Substitutions in a nanobody modelled against a Rhodobacterales VRR-NUC domain-containing protein

The surface covered by the binder, a nanobody (VHH), consisted of an exposed β-strand and two neighbouring helices rich in acidic side chains. The target was a VRR-NUC domain-containing protein from Rhodobacterales, and its sequence may represent a single domain. All structures were computer models, and effects on binding were predicted from them rather than measured.

Target sequence: MTNKKGNPEADIQRPIVKDLRRLLLPPFYVHHSANEVRAGGEQARRRQAILLGMGIHTGFSDLLVAQRLPIWERPLLLYMEVKTETGCLTPAEIEFRDLVELMGWPFVIVRSSVDALEAVTAHGFATRMKRAL

Starting nanobody: QVQLVESGGGSVQPGESLRLSCQASGRISSFKAMAWYRQAPGKQRELVARIKSDGIIEYGDSAWGRFTISRDNTRNTVYLQMTSLNVEDTAVYYCNGLLPLEGYPTTYEVYWGRGTQVTVSS

Here is the predicted structure of the unmutated complex.
Amino acid sequence: MTNKKGNPEADIQRPIVKDLRRLLLPPFYVHHSANEVRAGGEQARRRQAILLGMGIHTGFSDLLVAQRLPIWERPLLLYMEVKTETGCLTPAEIEFRDLVELMGWPFVIVRSSVDALEAVTAHGFATRMKRAL
Amino acid sequence: QVQLVESGGGSVQPGESLRLSCQASGRISSFKAMAWYRQAPGKQRELVARIKSDGIIEYGDSAWGRFTISRDNTRNTVYLQMTSLNVEDTAVYYCNGLLPLEGYPTTYEVYWGRGTQVTVSS
């Protein structure tokens, strides 16, 4: 049983990562960006400045999913934001989504492992053959 | 803002047919994929059929040879024609859509309908 005051998005994201890693055909990667930057207190502001100086984008999507089978001419890339049922994009996430949109790369908002699997399948990612997906 | 609304569910006898409809009731520009899923009591939700924007259709194992997904290009409507129904097809059937946000043709969100009950009983 998870802590309701913890990170409910993390409880959704962990099964997504598990299922994607199990079902995508290699070579692929599923990357989680630890891009939280928090304001508050002198120590927190200093940490924020250090991370920003190292090039994080605070709105970077929770996951980046990439795949290229050897015979494909080009790789597939999918930016994946994980939200609770009622969750909305933050202003930083909206800014990042707008950048991804300008670049013509796909961005998807998902709320479950089934959503994530549907999204990668619809975008042409190769998965192990499971019809019950 | 998009809502997917299923209709056409009901009770039938084994061997009979049903057609389910799913209509988007909000503004959309196009879809990346539309799909039917189902969930029987005590089972995980499973894919029944998917139609992608490029016209590729994929069926789940339970639907193969008996069910047909199609779309009405003029109405934002997707159908599931089910034939030769049997008791194992009893489930709540859900419409699923991977749809672009208005004004953002490469940003997508996954939408689910509330489901329609299909019951096959002798």
């Amino acid at each position: 049983m998870t802590n309701k005051k913890g990170n409910p998005e993390a409880d959704i994201q962990r099964p997504i990562v598990k299922d994607l890693r199990r079902l995508l055909l290699p070579p692929f990667y599923v990357h989680h960006s630890a891009n939280e930057v928090r304001a508050g207190g002198e120590q927190a502001r200093r940490r924020q400045a250090i991370l920003l100086g190292m090039g994080i984008h605070t709105g970077f999507s929770d996951l980046l999913v990439a795949q290229r089978l050897p015979i494909w001419e080009r790789p597939l890339l999918l930016y994946m934001e994980v939200k609770t049922e009622t969750g909305c994009l933050t202003p930083a996430e909206i800014e990042f989504r707008d950048l991804v949109e300008l670049m013509g790369w796909p961005f998807v908002i998902v709320r479950s492992s089934v959503d994530a699997l549907e999204a990668v399948t619809a975008h042409g990612f190769a998965t192990r053959m499971k019809r019950a997906l | 803002q998009v809502q997917l609304v299923e209709s056409g569910g009901g009770s039938v006898q084994p061997g009979e047919s049903l057609r389910l409809s799913c209509q988007a009731s909000g503004r959309i520009s196009s879809f990346k994929a539309m799909a039917w899923y189902r969930q029987a009591p005590g089972k995980q939700r499973e894919l029944v059929a998917r139609i992608k924007s490029d016209g590729i259709i994929e069926y789940g194992d339970s639907a193969w040879g008996r069910f047909t997904i199609s779309r009405d290009n003029t109405r934002n409507t997707v159908y599931l024609q089910m034939t030769s129904l049997n008791v194992e097809d009893t489930a709540v059937y859900y419409c699923n859509g991977l749809l672009p946000l208005e004004g953002y043709p490469t940003t997508y969100e996954v939408y689910w309908g509330r489901g329609t009950q299909v019951t096959v009983s002798s």

Residues were numbered sequentially along each chain, not by an antibody scheme. In the starting model, the binder's CDR3 loop paired with target strand residues Phe107 to Ile109 and reached Arg97, Asp98 and Glu101 on one helix. The other helix, from target Val114 to His123, met residues from all three binding loops and the framework. Each mutant was compared with the template, meaning the best design up to that point.

(1) The CDR3 substitution p.Tyr108Asp was predicted to be damaging. Binder Tyr108 had formed backbone hydrogen bonds with target Phe107 and Ile109 while resting against Val108 and His123. Aspartate kept the backbone pairing and the Val108 contact, and it hydrogen-bonded to His123. A small, charged group was probably a poor replacement for an aromatic ring at this partly nonpolar site. The template was retained.

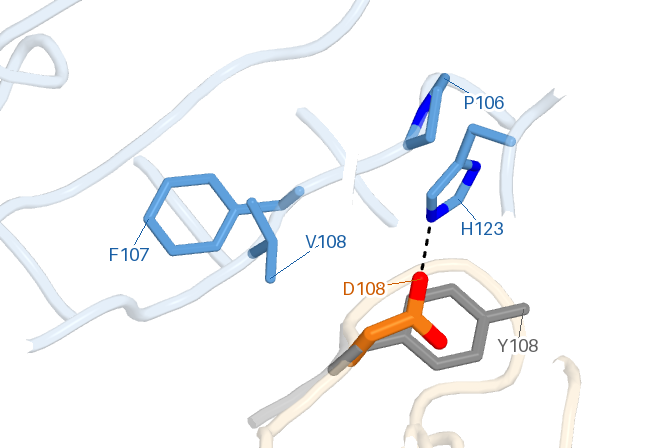
The p.Tyr108Asp substitution beside target Phe107, Val108 and His123, with the old side chain in gray, the new one in orange and target residues in blue. Each close-up shows one of several predicted models, with close polar atoms joined by dashes; the text follows the consensus of the predictions, so the two can differ.

(2) With p.Thr107Tyr, also in CDR3, predicted affinity was far lower. Binder Thr107 had lain against target Arg97 and hydrogen-bonded to Glu101 through both backbone and side chain. The mutant could not be placed reliably on the target, so its contacts were unknown. The likely cause was a lack of room for a large ring where a compact threonine had fitted. The substitution was discarded.

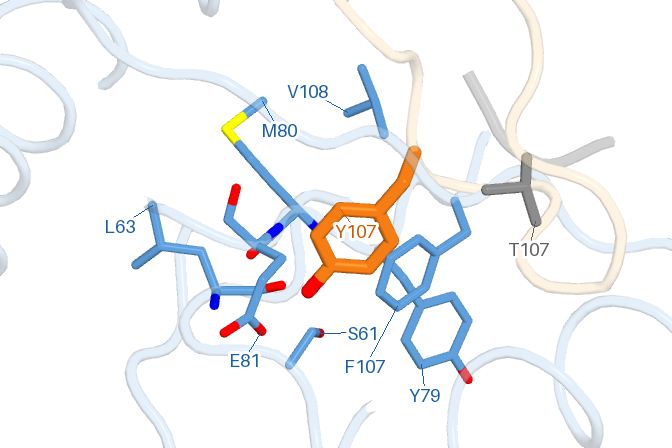
The p.Thr107Tyr mutant laid onto the template's pose, near target Tyr79, Glu81, Phe107 and Val108.

(3) The substitution p.Asn96His, at the base of CDR3, was predicted to stabilize the complex. Binder Asn96 had only grazed target Glu118, whereas histidine lay against Glu118 and formed a hydrogen bond with Asp115. The larger imidazole appeared to fill a gap while offering a donor to this acidic stretch of helix. This mutant became the template.

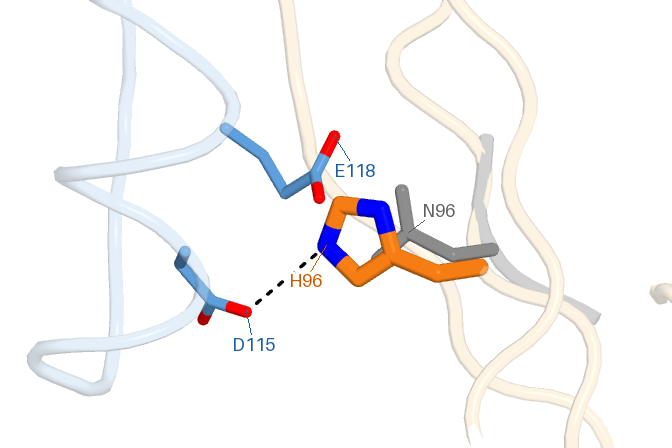
The p.Asn96His substitution with target Asp115 and Glu118.

(4) The CDR3 mutant p.Pro105Arg was expected to be a stronger binder. Proline had simply rested on target Glu101, but the new residue hydrogen-bonded to it through the backbone. Nearby, binder Tyr104 gained packing with target Asp98 and binder Thr107 with target Phe107, while binder Tyr108 lost its contact with target Val108. Arginine formed no salt bridge, so the benefit probably came from supplying the backbone NH that proline lacks. The substitution was carried forward.

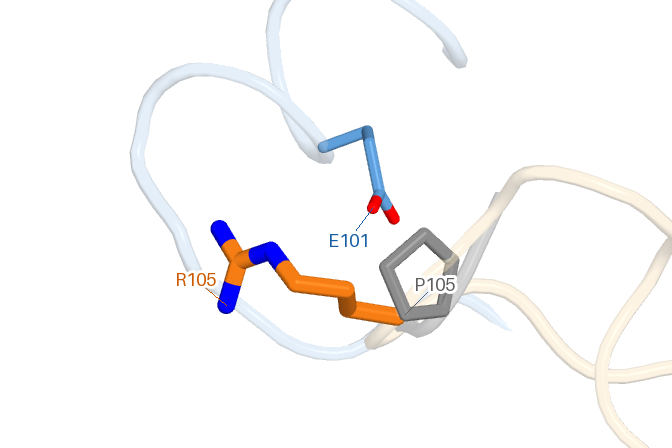
The p.Pro105Arg substitution next to target Glu101.

(5) At the adjacent position, p.Thr106Ser was predicted to be tolerated, with no appreciable change. Like threonine, serine bonded to target Glu101 through backbone and side chain, to the backbone of Trp105, and backbone to backbone with Phe107. The shared hydroxyl and main chain seemed to do the work, with the methyl group adding little. The template kept Thr106.

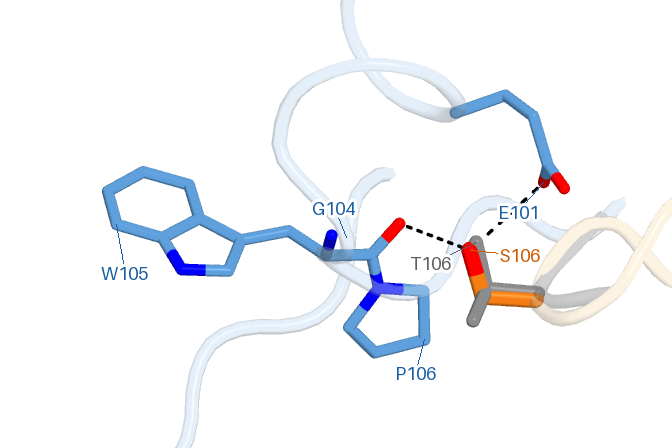
The p.Thr106Ser substitution among target Glu101, Gly104, Trp105 and Pro106.

(6) Predicted affinity was essentially unchanged by p.Arg105Tyr. The backbone hydrogen bond to target Glu101 persisted, and the ring added no contact. This suggested that a positive charge was not needed at binder position 105. Arginine remained in the template.

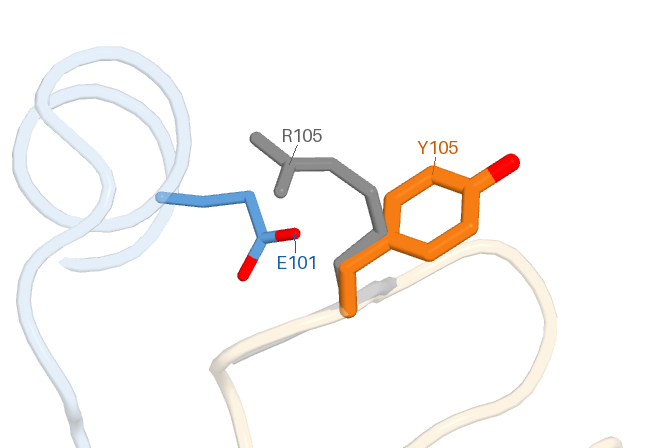
The p.Arg105Tyr substitution next to target Glu101.

(7) The mutant p.Arg105Asn was expected to bind about as well as the template. Asparagine made the same backbone bond to target Glu101. Since long, aromatic and small polar side chains fared alike, the position appeared to contribute through its main chain. The template was not changed.

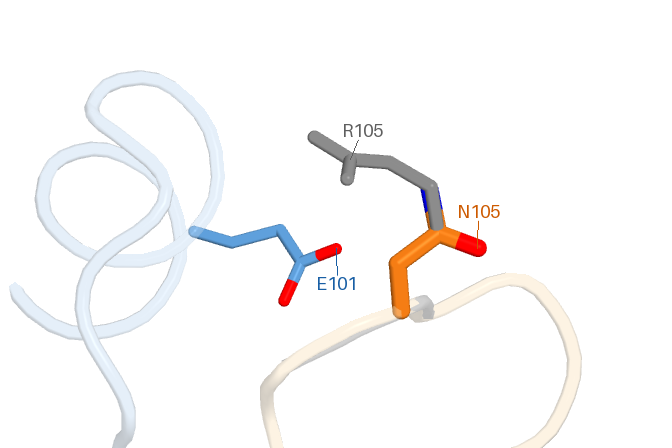
The p.Arg105Asn substitution next to target Glu101.

(8) In CDR3, p.Tyr104Leu was predicted to be neutral. Binder Tyr104 had hydrogen-bonded to target Arg97 and Asp98 and lain across both of them and Glu101. Leucine kept only the packing against Arg97 and Glu101, and binder Leu101 lost touch with Arg97. The missing hydrogen bonds may have been worth little, as is common where water competes for polar groups. Tyr104 was retained.

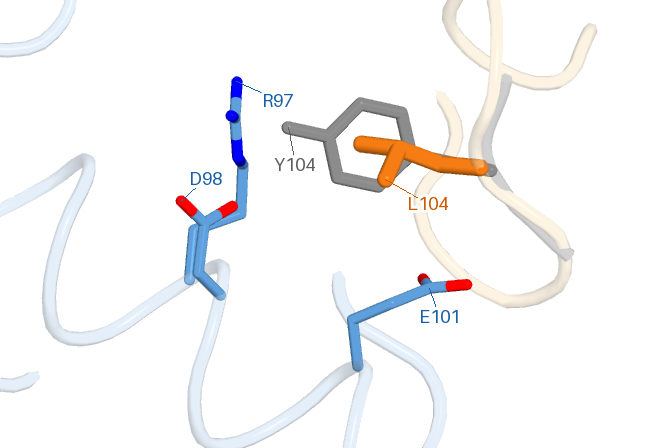
The p.Tyr104Leu substitution against target Arg97, Asp98 and Glu101.

(9) The double CDR3 substitution p.Arg105Lys + p.Val110Ala was predicted to be advantageous. Lysine preserved the backbone bond to target Glu101. Binder Val110 had touched target Val110 and Asp115; alanine kept the Asp115 contact and added a backbone-to-backbone hydrogen bond with Ile109. Binder Tyr108 also regained its contact with target Val108. A smaller side chain may have let the strands draw closer, but neither substitution was tested alone, so the gain could not be assigned to one. Both entered the template.

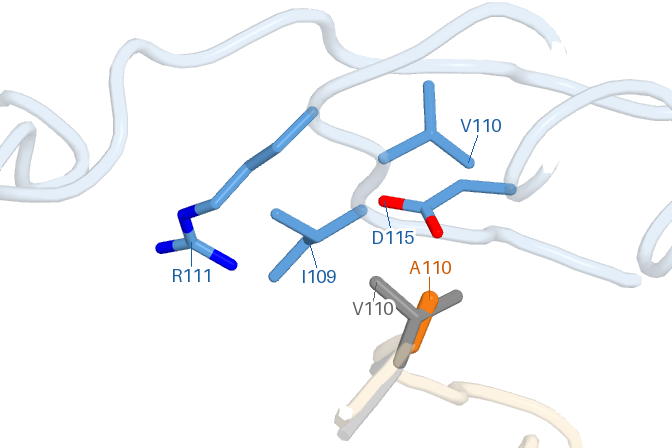
The p.Val110Ala substitution with target Ile109, Val110, Arg111 and Asp115.

(10) The CDR3 substitution p.Glu109Asp left predicted affinity about where it was. The shorter acid still lay against target Ile109 and kept the salt bridge with Arg111. Binder Ala110 exchanged its backbone bond with Ile109 for one with Arg111. Either side-chain length seemed able to reach the arginine, and Glu109 stayed in the template.

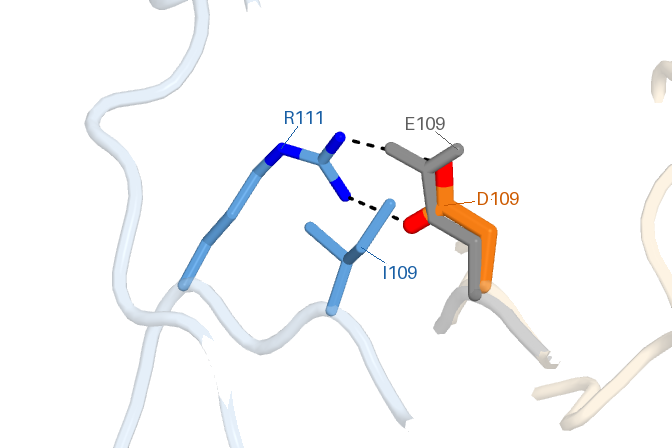
The p.Glu109Asp substitution beside target Ile109 and Arg111.

(11) The combination p.Tyr104Leu + p.Thr107Pro was predicted to destabilize the complex severely. In the template, binder Tyr104 and Thr107 both contacted target Arg97 and Glu101, but no dependable binding mode emerged for the mutant. Leucine alone had been tolerated on an earlier template, which made proline the likelier cause, although it was not tested separately. Proline has neither the backbone NH nor the hydroxyl with which threonine could bond to Glu101, and it constrains the loop. Neither substitution was kept.

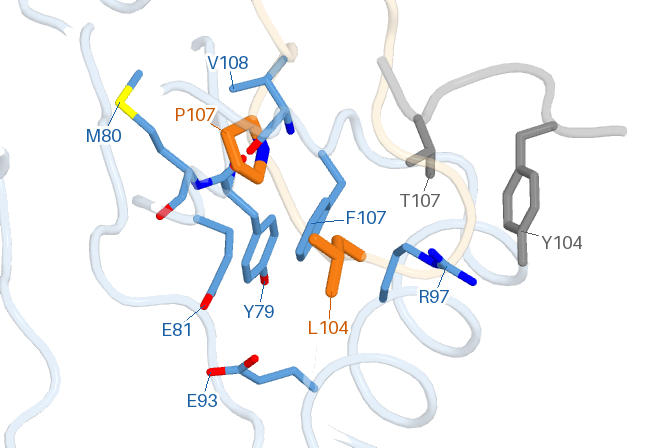
The p.Tyr104Leu + p.Thr107Pro mutant laid onto the template's pose, near target Glu93, Arg97, Phe107 and Val108.

(12) The mutant p.Tyr108Arg was expected to be a weaker binder. Arginine maintained the backbone pairing with target Phe107 and Ile109 but lost the tyrosine's packing against Val108 and His123. Binder Thr107 also lost contact with target Phe107, and a new salt bridge between binder Asp61 and target Lys130 did not make up the difference. Together with the aspartate result, this suggested that the site preferred a ring to a charge of either sign. Tyr108 was retained.

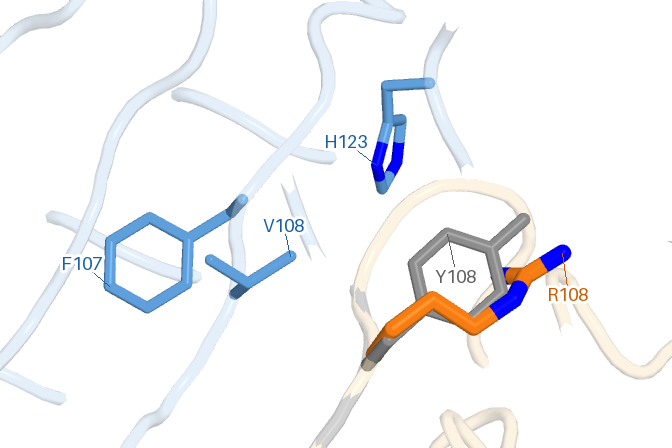
The p.Tyr108Arg substitution beside target Phe107, Val108 and His123.

(13) In CDR1, p.Ala35Val was predicted to be tolerated without clear benefit. Valine rested against target Glu118, which alanine had scarcely reached, and binder Leu98 gained contact with target Val108. However, binder Arg50 lost its packing against Glu118, so the gains and the loss may have cancelled. The template kept alanine.

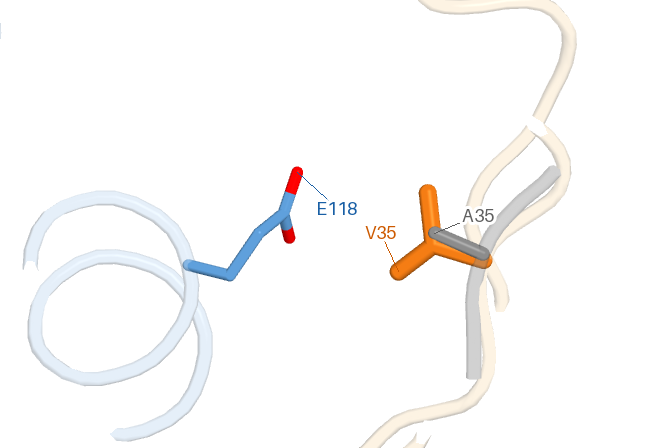
The p.Ala35Val substitution next to target Glu118.

(14) Predicted affinity was lower for the CDR3 substitution p.Leu98Gln. Both side chains lay against target Ala119, and the mutant added a contact between binder Ala33 and target Ala122, so the contacts alone did not explain the result. One possibility was the cost of placing a polar amide against a nonpolar patch without a hydrogen-bond partner. The substitution was not carried forward.

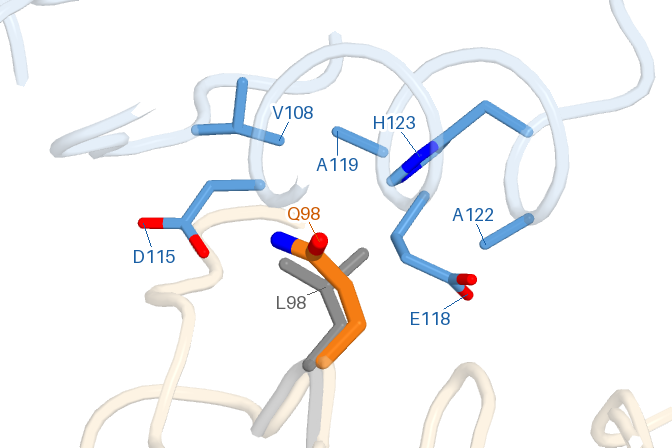
The p.Leu98Gln substitution among target Val108, Glu118, Ala119, Ala122 and His123.

(15) The CDR2 substitution p.Glu58Asp was predicted to have no appreciable effect. Glutamate had only brushed target Thr121. Aspartate instead touched Arg131 and hydrogen-bonded to the backbone of Ala132, which binder Tyr59 now also contacted. These contacts involved the target's C-terminal tail, whose likely flexibility may have limited their value. The template was unchanged.

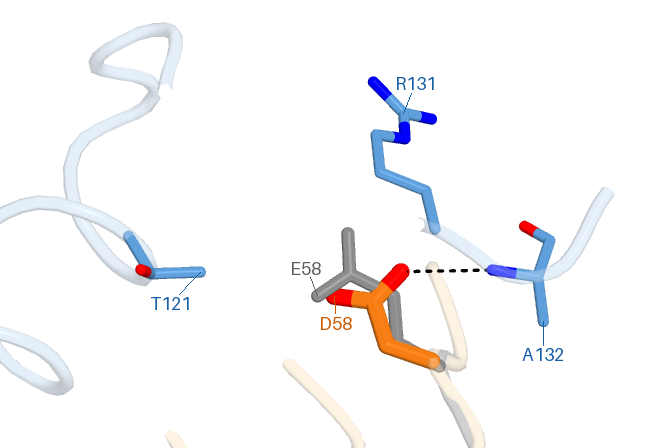
The p.Glu58Asp substitution with target Thr121, Arg131 and Ala132.

The best design overall was mutant 9, which differed from the start by p.Asn96His + p.Pro105Lys + p.Val110Ala. Its interface was modelled with confidence, and its predicted affinity was far higher than that of the starting nanobody.

Final nanobody: QVQLVESGGGSVQPGESLRLSCQASGRISSFKAMAWYRQAPGKQRELVARIKSDGIIEYGDSAWGRFTISRDNTRNTVYLQMTSLNVEDTAVYYCHGLLPLEGYKTTYEAYWGRGTQVTVSS

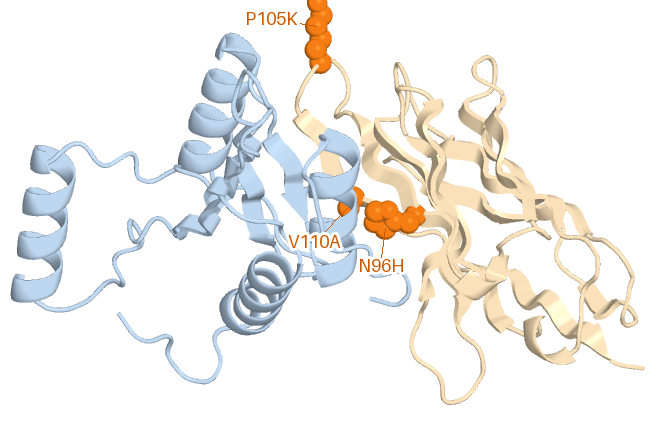
The whole final complex, with the target in pale blue, the binder in pale orange and side chains that differ from the start as orange spheres.

Overall, the predictions favored a CDR3 that paired with the target strand from Phe107 to Ile109 and surrounded target Glu101 with hydrogen-bond donors. In the binder, this meant a free backbone NH at position 105, a small hydroxyl side chain at 106, threonine at 107, tyrosine at 108 and an acid at 109 facing target Arg111. Position 104 accepted tyrosine or leucine, and alanine at 110 was favored in combination with Lys105.

Against the helix bearing target Asp115, Glu118 and Ala119, the models preferred histidine at binder position 96 and nonpolar leucine at 98. Binder Tyr37, Arg50 and Trp112 also bonded to those acids, and Asp61 to target Arg131, but their importance was not tested. The predictions argued against proline at 105 and probably at 107, a bulky ring at 107, a charged side chain at 108 and a polar amide at 98.